The target is an HPr domain-containing protein from Bacteria candidate phyla: MIREKITILNENGLHALPASRFVRLAEKFKSDVTIAKDDVEVSGKSIMGILTLACEKGSKVVLTTSGDDEEKAMNALRKILEGQD

The starting binder is a 124-residue nanobody (VHH): QVQLVESGGGMVQPGGSLRLSCAASGFVSSIPLMSWVRRAPGKGPEWVSTISLKDGKTSYADSVKGRFTISRDNAKNTLYLQMNSLKPEDTALYYCTALARPPGGGSRVADLYWGQGTQVTVSS

The predicted pose of the binder on its target:
Amino acid sequence: MIREKITILNENGLHALPASRFVRLAEKFKSDVTIAKDDVEVSGKSIMGILTLACEKGSKVVLTTSGDDEEKAMNALRKILEGQD
Amino acid sequence: QVQLVESGGGMVQPGGSLRLSCAASGFVSSIPLMSWVRRAPGKGPEWVSTISLKDGKTSYADSVKGRFTISRDNAKNTLYLQMNSLKPEDTALYYCTALARPPGGGSRVADLYWGQGTQVTVSS
């Protein structure tokens, strides 16, 4: 299990397109993926969970990946949160 | 478990207003976030707005900012969506949703709960 505190640097936060990119990428990994904001934790593979979490630029979140590919999942998903278009 | 019932939908002319309500019941004391999500004919779900039940902070999709207002009456466990300056593209089935931990305390990951939806139709 890898757990990282990440500040969302994407200009649009986790809305619409960035949220879709995040979920589509997360679904490619075998690891469990969760993201938490203000102690509310949702699956990183749930598009509506991610959207309704309502993360904005500057939001501080905890990304958790757990599984055989957890390191690859963490590295890839962090890039989306940190504004890697 | 959490039960959500929407009401207040109907037909309205462009430029009109509607106020949607969502009554929440069940294990409501554990709900930190509530949202409105809509589904237009032939399209997938679109997030509209979220309110934090912890601090009252609100967020809106760009397509509704300045026209819609999310709010909650804590005493009645009721979520509202005030919709002003309605447009034909706002026509959709509107769902109330909640992010809440399942009862029993075994998982820290919230589940997303949905109501059955209330229809909003904006047409001339």

The site combines a largely nonpolar helical patch on the target (M48, L51, T52, L53) with a strand (V40, E41, V42) and nearby loop residues (H15, A54, E56). The nanobody meets it with all three CDR loops and with framework residues such as V37, W47 and W114. Numbering runs sequentially along each chain and follows no antibody scheme.

All structures and binding effects here are computed, not measured. Each mutant is built on the best design so far, called the reference, and compared with it.

## Mutant 1

What happens when two tyrosines enter the binder, S59Y in CDR2 and L99Y in CDR3?

The pair underperforms the starting design in silico and is dropped. Y59 trades serine's hydrogen bond to target E56 for one to target K37, and rests against A54 and E56. Y99 keeps leucine's contacts with target V40, V42 and T52 while adding hydrogen bonds to T52 and the G49 backbone. Binder K54 and R101 also engage target D39. These added contacts do not explain the decline, and neither replacement can be blamed alone.

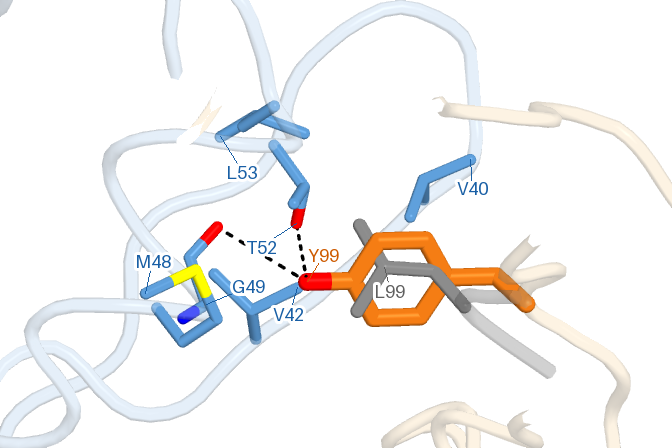
L99Y beside target V40, V42, G49 and T52, with the old side chain gray, the new one orange and target residues blue. Here and below, any dashes link polar atoms that lie close in one sampled model; the description keeps to bonds found in a majority of the models.

## Mutant 2

How does the binder fare with L33T in CDR1 and V109R in CDR3?

It underperforms by a wide margin in silico, and no reliable pose emerges. In the reference, L33 lies against target V40 and L53, and V109 against target E41 and V42. Making both side chains polar may erode this packing, though their effects cannot be separated.

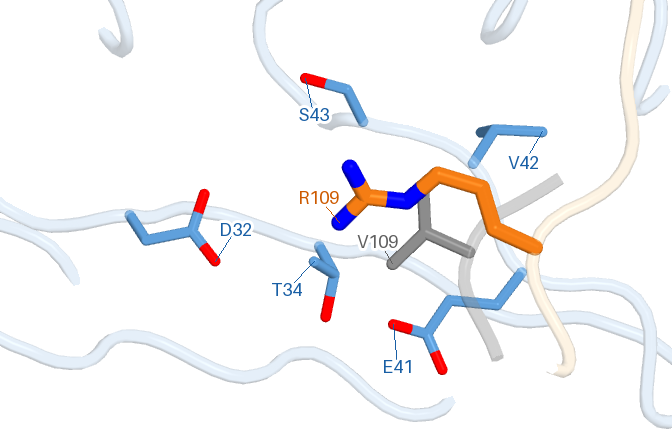
V109R near target T34, E41, V42 and S43.

## Mutant 3

What follows from pairing P32V in CDR1 with T50D in CDR2?

This mutant greatly underperforms in silico and cannot be placed on the target with confidence. Binder P32 originally touches target V40, while binder T50 hydrogen-bonds to the backbone of target T52 and sits against A54. A charged aspartate side chain cannot donate a hydrogen bond as threonine does, which is one possible cause, but P32V may contribute.

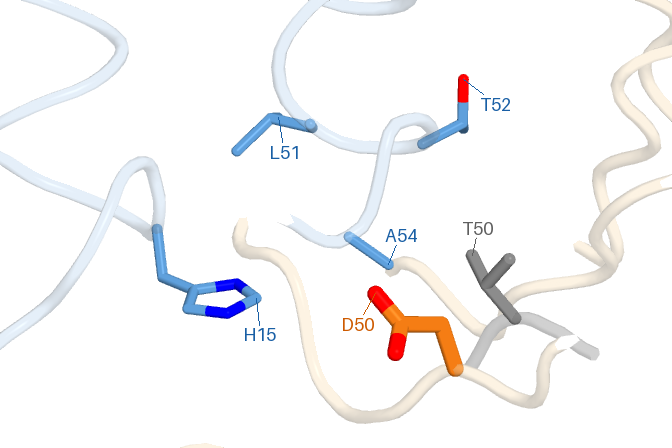
T50D among target H15, L51, T52 and A54.

## Mutant 4

Where do P32L in CDR1 and L112M in CDR3 leave the design?

Together they outperform the reference in silico, and both are carried forward. Each keeps its partners: target V40 for L32, and target M48 and T52 for M112. Binder W47 gains contact with target A54, while binder L99 and V109 lose target T52 and E41, respectively. The new nonpolar side chains may fit the same surfaces better, but the credit belongs to the pair.

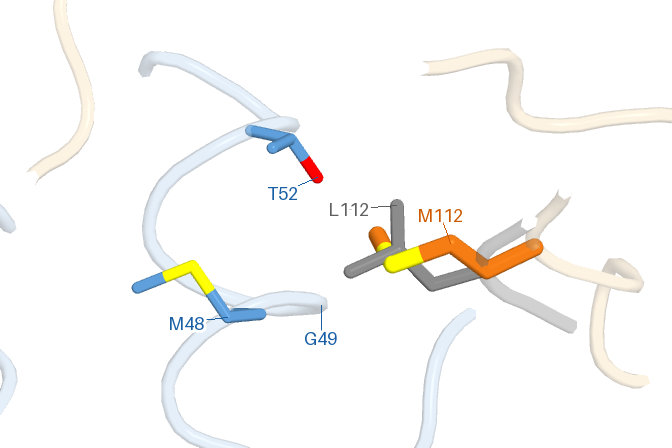
L112M alongside target M48, G49 and T52.

## Mutant 5

Does it matter if T97V removes a hydroxyl from the start of CDR3?

The mutant is about level with the reference in silico, so T97 stays. Threonine only grazes target T52, and valine makes no lasting target contact. Binder M112 also loses its contact with T52. In this pose, the hydroxyl appears to contribute little.

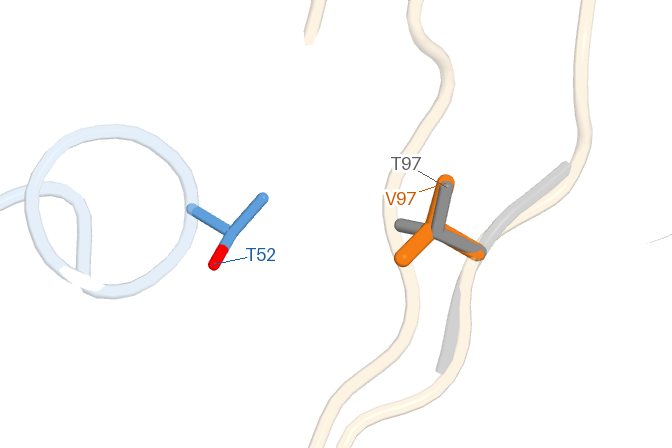
T97V next to target T52.

## Mutant 6

What does a negative charge in CDR3, introduced by M112D, do?

Performance in silico is essentially unchanged, and the replacement is not kept. Methionine's packing against target M48 and T52 gives way to a hydrogen bond with target S46 and contact with G49. Nearby contacts shift both ways: binder S35 gains a hydrogen bond to the target T52 backbone, for example, while binder L33 loses target V40. Gains and losses plausibly cancel.

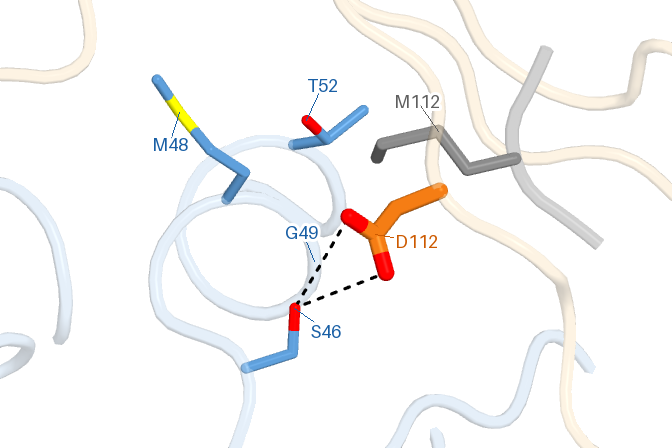
M112D with target S46, M48, G49 and T52.

## Mutant 7

How does T50Q, a longer polar side chain in CDR2, compare?

It underperforms severely in silico, leaving no trustworthy pose. Glutamine can donate hydrogen bonds, but its amide lies farther from the main chain than threonine's hydroxyl. Polarity alone therefore seems insufficient, and the fit against the target's T52 backbone and A54 probably depends on a short side chain.

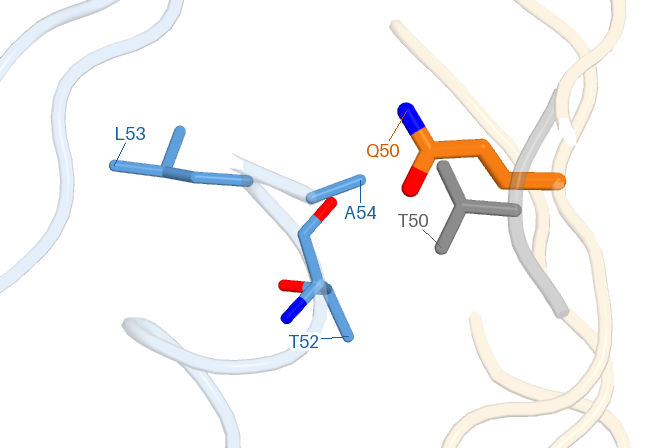
T50Q near target T52, L53 and A54.

## Mutant 8

What is the effect of placing an aromatic ring in CDR1 with L32Y?

In silico, the tyrosine mutant underperforms heavily, and its binding geometry is uncertain. The reference leucine rests on target V40, as proline did before it. The space beside that valine may suit a modest aliphatic group better than a large ring with a polar tip.

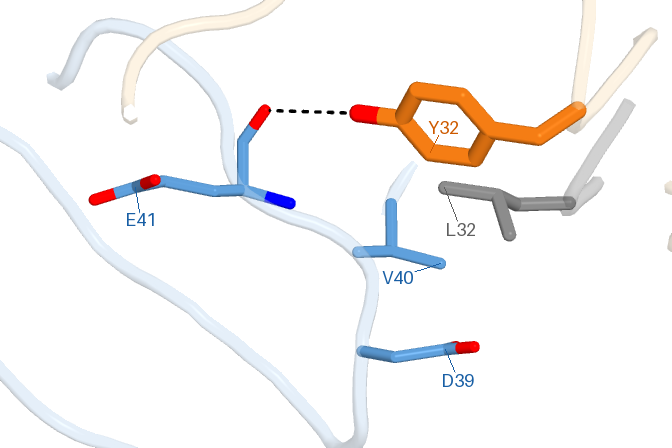
L32Y beside target D39, V40 and E41.

## Mutant 9

How do S59M in CDR2 and S107N in CDR3 perform together?

They underperform in silico, and neither is retained. M59 lies against target A54 and E56 but gives up serine's hydrogen bond to E56. Binder position 107 has no stable target contact before or after, while binder L99 and V109 regain target T52 and E41. A bulky group beside the glutamate may be unfavorable, which would fit S59Y too, but neither mutant isolates position 59.

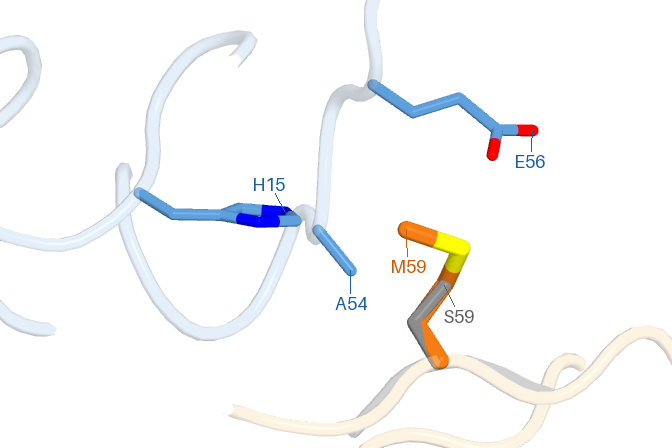
S59M near target H15, A54 and E56.

## Mutant 10

What comes of two CDR3 replacements, G106S and V109I?

The result roughly matches the reference in silico, and both are set aside. Binder position 106 forms no persistent target contact as either residue. I109 keeps valine's contact with target V42 and also reaches T34. The target's strand apparently accommodates the extra carbon, with no evident benefit in this pair.

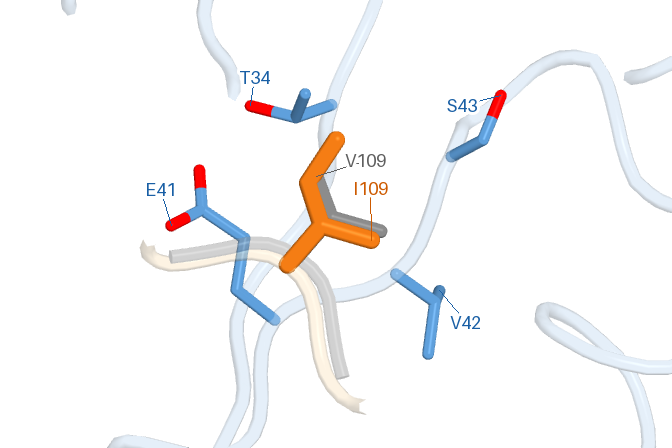
V109I alongside target T34, E41, V42 and S43.

## Mutant 11

Does removing a CDR3 charge with D111N shift the outcome?

It makes no appreciable difference in silico, so D111 remains. Neither aspartate nor asparagine holds a contact with the target, which suggests that this charge matters little to the modelled interface.

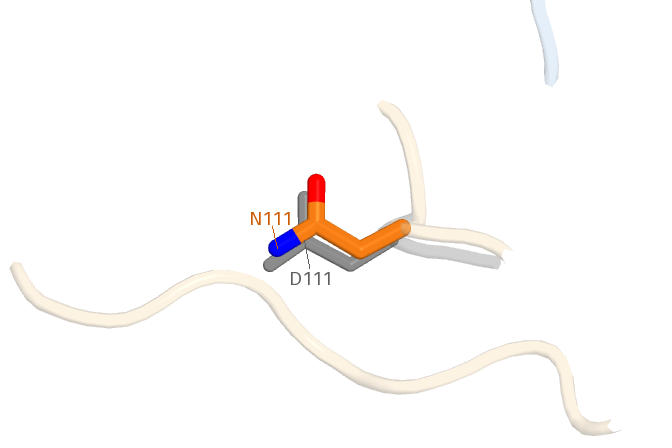
D111N, with no target residue close enough to be drawn.

## Mutant 12

What happens when S35G removes a side chain from CDR1?

The glycine mutant outperforms in silico and becomes the reference. Serine sat against target T52, which glycine only brushes. The binder's framework contacts rearrange: V37 gains target L51, and P45 moves from target M48 to I47 and L51. Binder W47 loses target T52, and binder S59 loses its hydrogen bond to target E56. Removing the side chain may let the framework settle more favorably against the helix, outweighing those losses.

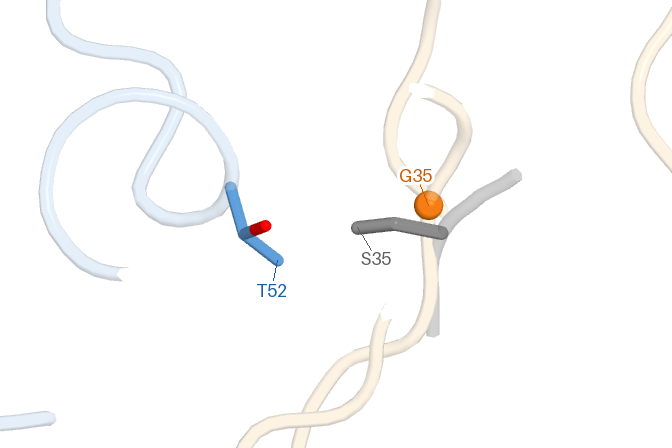
S35G next to target T52.

## Mutant 13

With G35 in the binder, how does T97V fare?

This time it underperforms sharply in silico. In the current reference, T97 both touches target T52 and hydrogen-bonds to it. Valine has a similar shape but no hydroxyl, and scarcely reaches T52. Binder V37 and P45 lose their new helix contacts, P45 returns to target M48, and the bond from binder S59 to target E56 reappears. The T97 hydroxyl probably supports the arrangement adopted with G35, so a once neutral replacement now carries a cost.

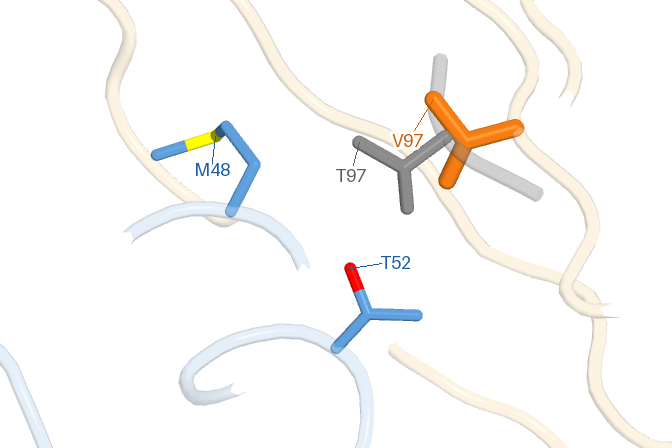
T97V with target M48 and T52.

## Mutant 14

What does the nonpolar replacement T50L do in CDR2?

Leucine underperforms drastically in silico, with no dependable pose. It is bulkier than threonine, and its side chain cannot hydrogen-bond to the backbone of target T52. Taken with the aspartate and glutamine mutants, this suggests that binder position 50 needs both compactness and a hydrogen-bond donor.

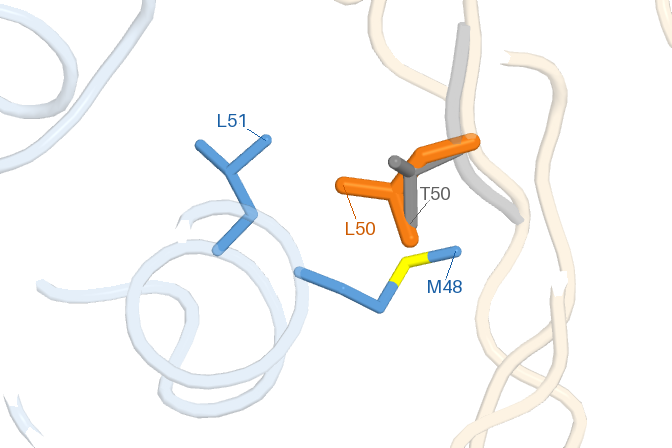
T50L near target M48 and L51, with the old binder laid onto the new pose.

## Mutant 15

How does the interface respond to L99D in CDR3?

The mutant strongly underperforms in silico, and its placement is unresolved. In the reference, L99 spans the target's strand and helix, touching V40, V42, T52 and L53. Aspartate would put a charge on this mostly nonpolar patch, likely losing both packing and its own favorable contact with water.

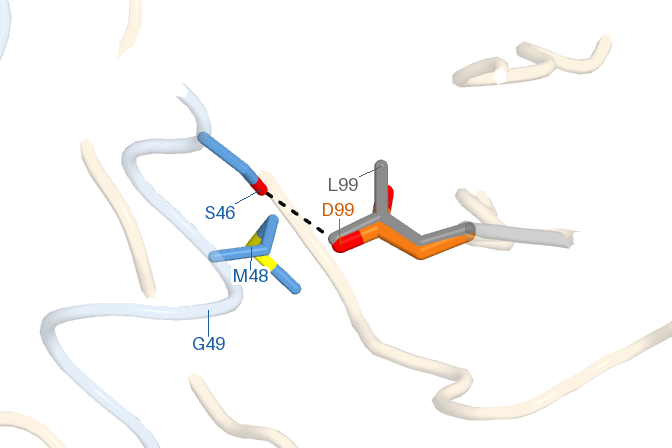
L99D near target S46, M48 and G49, with the old binder superimposed on the new pose.

## Mutant 16

What does M112D do now that the binder carries G35?

Once again it is on a par with the reference in silico and is not adopted. Methionine here touches target M48 and G49. Aspartate keeps G49 and exchanges M48 for a hydrogen bond to target S46. That polar partner may explain why a charge is tolerated at this position.

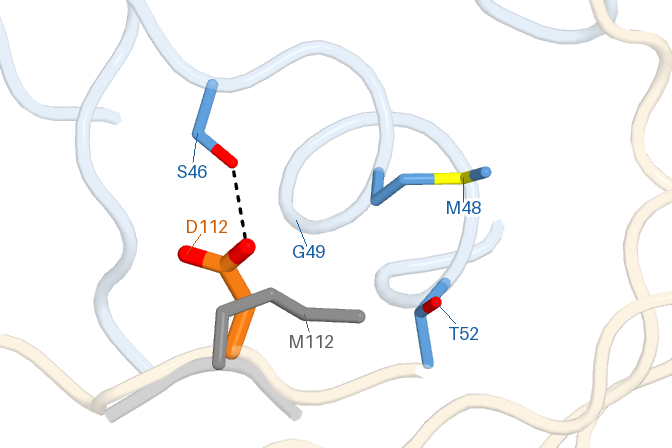
M112D beside target S46, M48, G49 and T52.

## Mutant 17

How does trimming the same CDR3 side chain with M112A compare?

Alanine outperforms the reference in silico and is kept. It still touches target M48 but no longer G49, so added contacts cannot explain the gain. A methyl group may supply enough packing without the cost of ordering a flexible methionine or partly burying an aspartate.

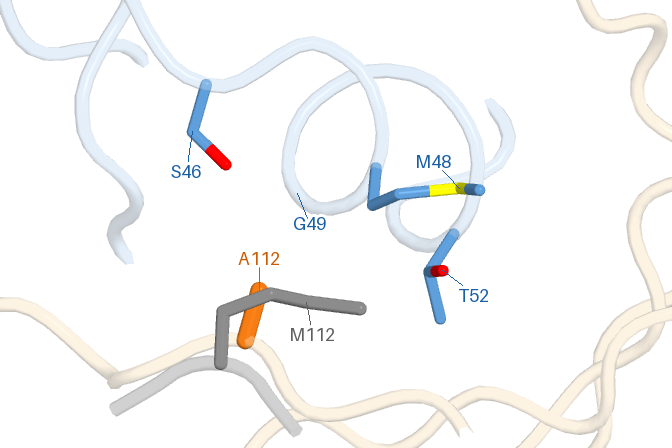
M112A among target S46, M48, G49 and T52.

## The resulting design

Mutant 17 is the best design overall: QVQLVESGGGMVQPGGSLRLSCAASGFVSSILLMGWVRRAPGKGPEWVSTISLKDGKTSYADSVKGRFTISRDNAKNTLYLQMNSLKPEDTALYYCTALARPPGGGSRVADAYWGQGTQVTVSS

Relative to the start it carries P32L, S35G and L112A, the last by way of methionine. It far outperforms the starting nanobody in silico, and its interface is predicted with confidence.

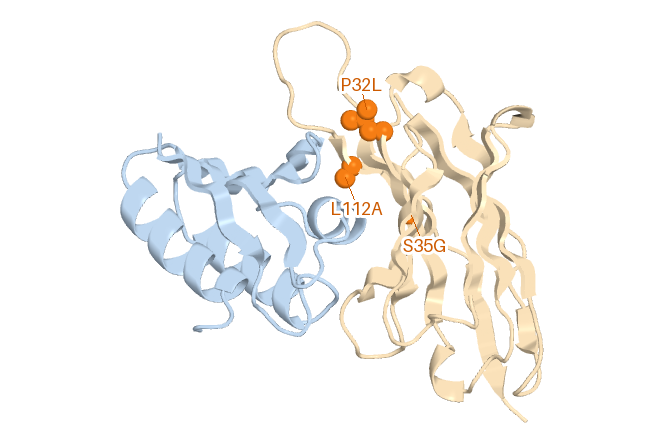
The whole final complex, with the target pale blue, the binder pale orange and side chains that differ from the start as orange spheres.

## What this target wants

The predictions favor nonpolar cover over the target's helix and strand. The binder's V37, P45, W47, Y95, A112 and W114 together cover target I47, M48 and L51. Its aliphatic L32, L33, L99 and V109 cover target V40, V42 and L53.

They also favor a few well-placed hydrogen bonds. Binder T50 bonds to the backbone of target T52, and binder T97 to its side chain once G35 is present. Backbone pairings join binder W47 to target H15 and binder A110 to target E41.

Small residues do best at binder positions 35 and 112. The changes to avoid are tyrosine at 32, a charge like aspartate at 99, larger substitutes for T50, and loss of the T97 hydroxyl alongside G35. Bulk at 59 and polar residues at 33 and 109 are also suspect, though seen only in pairs. Predicted binding appears to depend more on a close fit around target T52 than on adding contacts.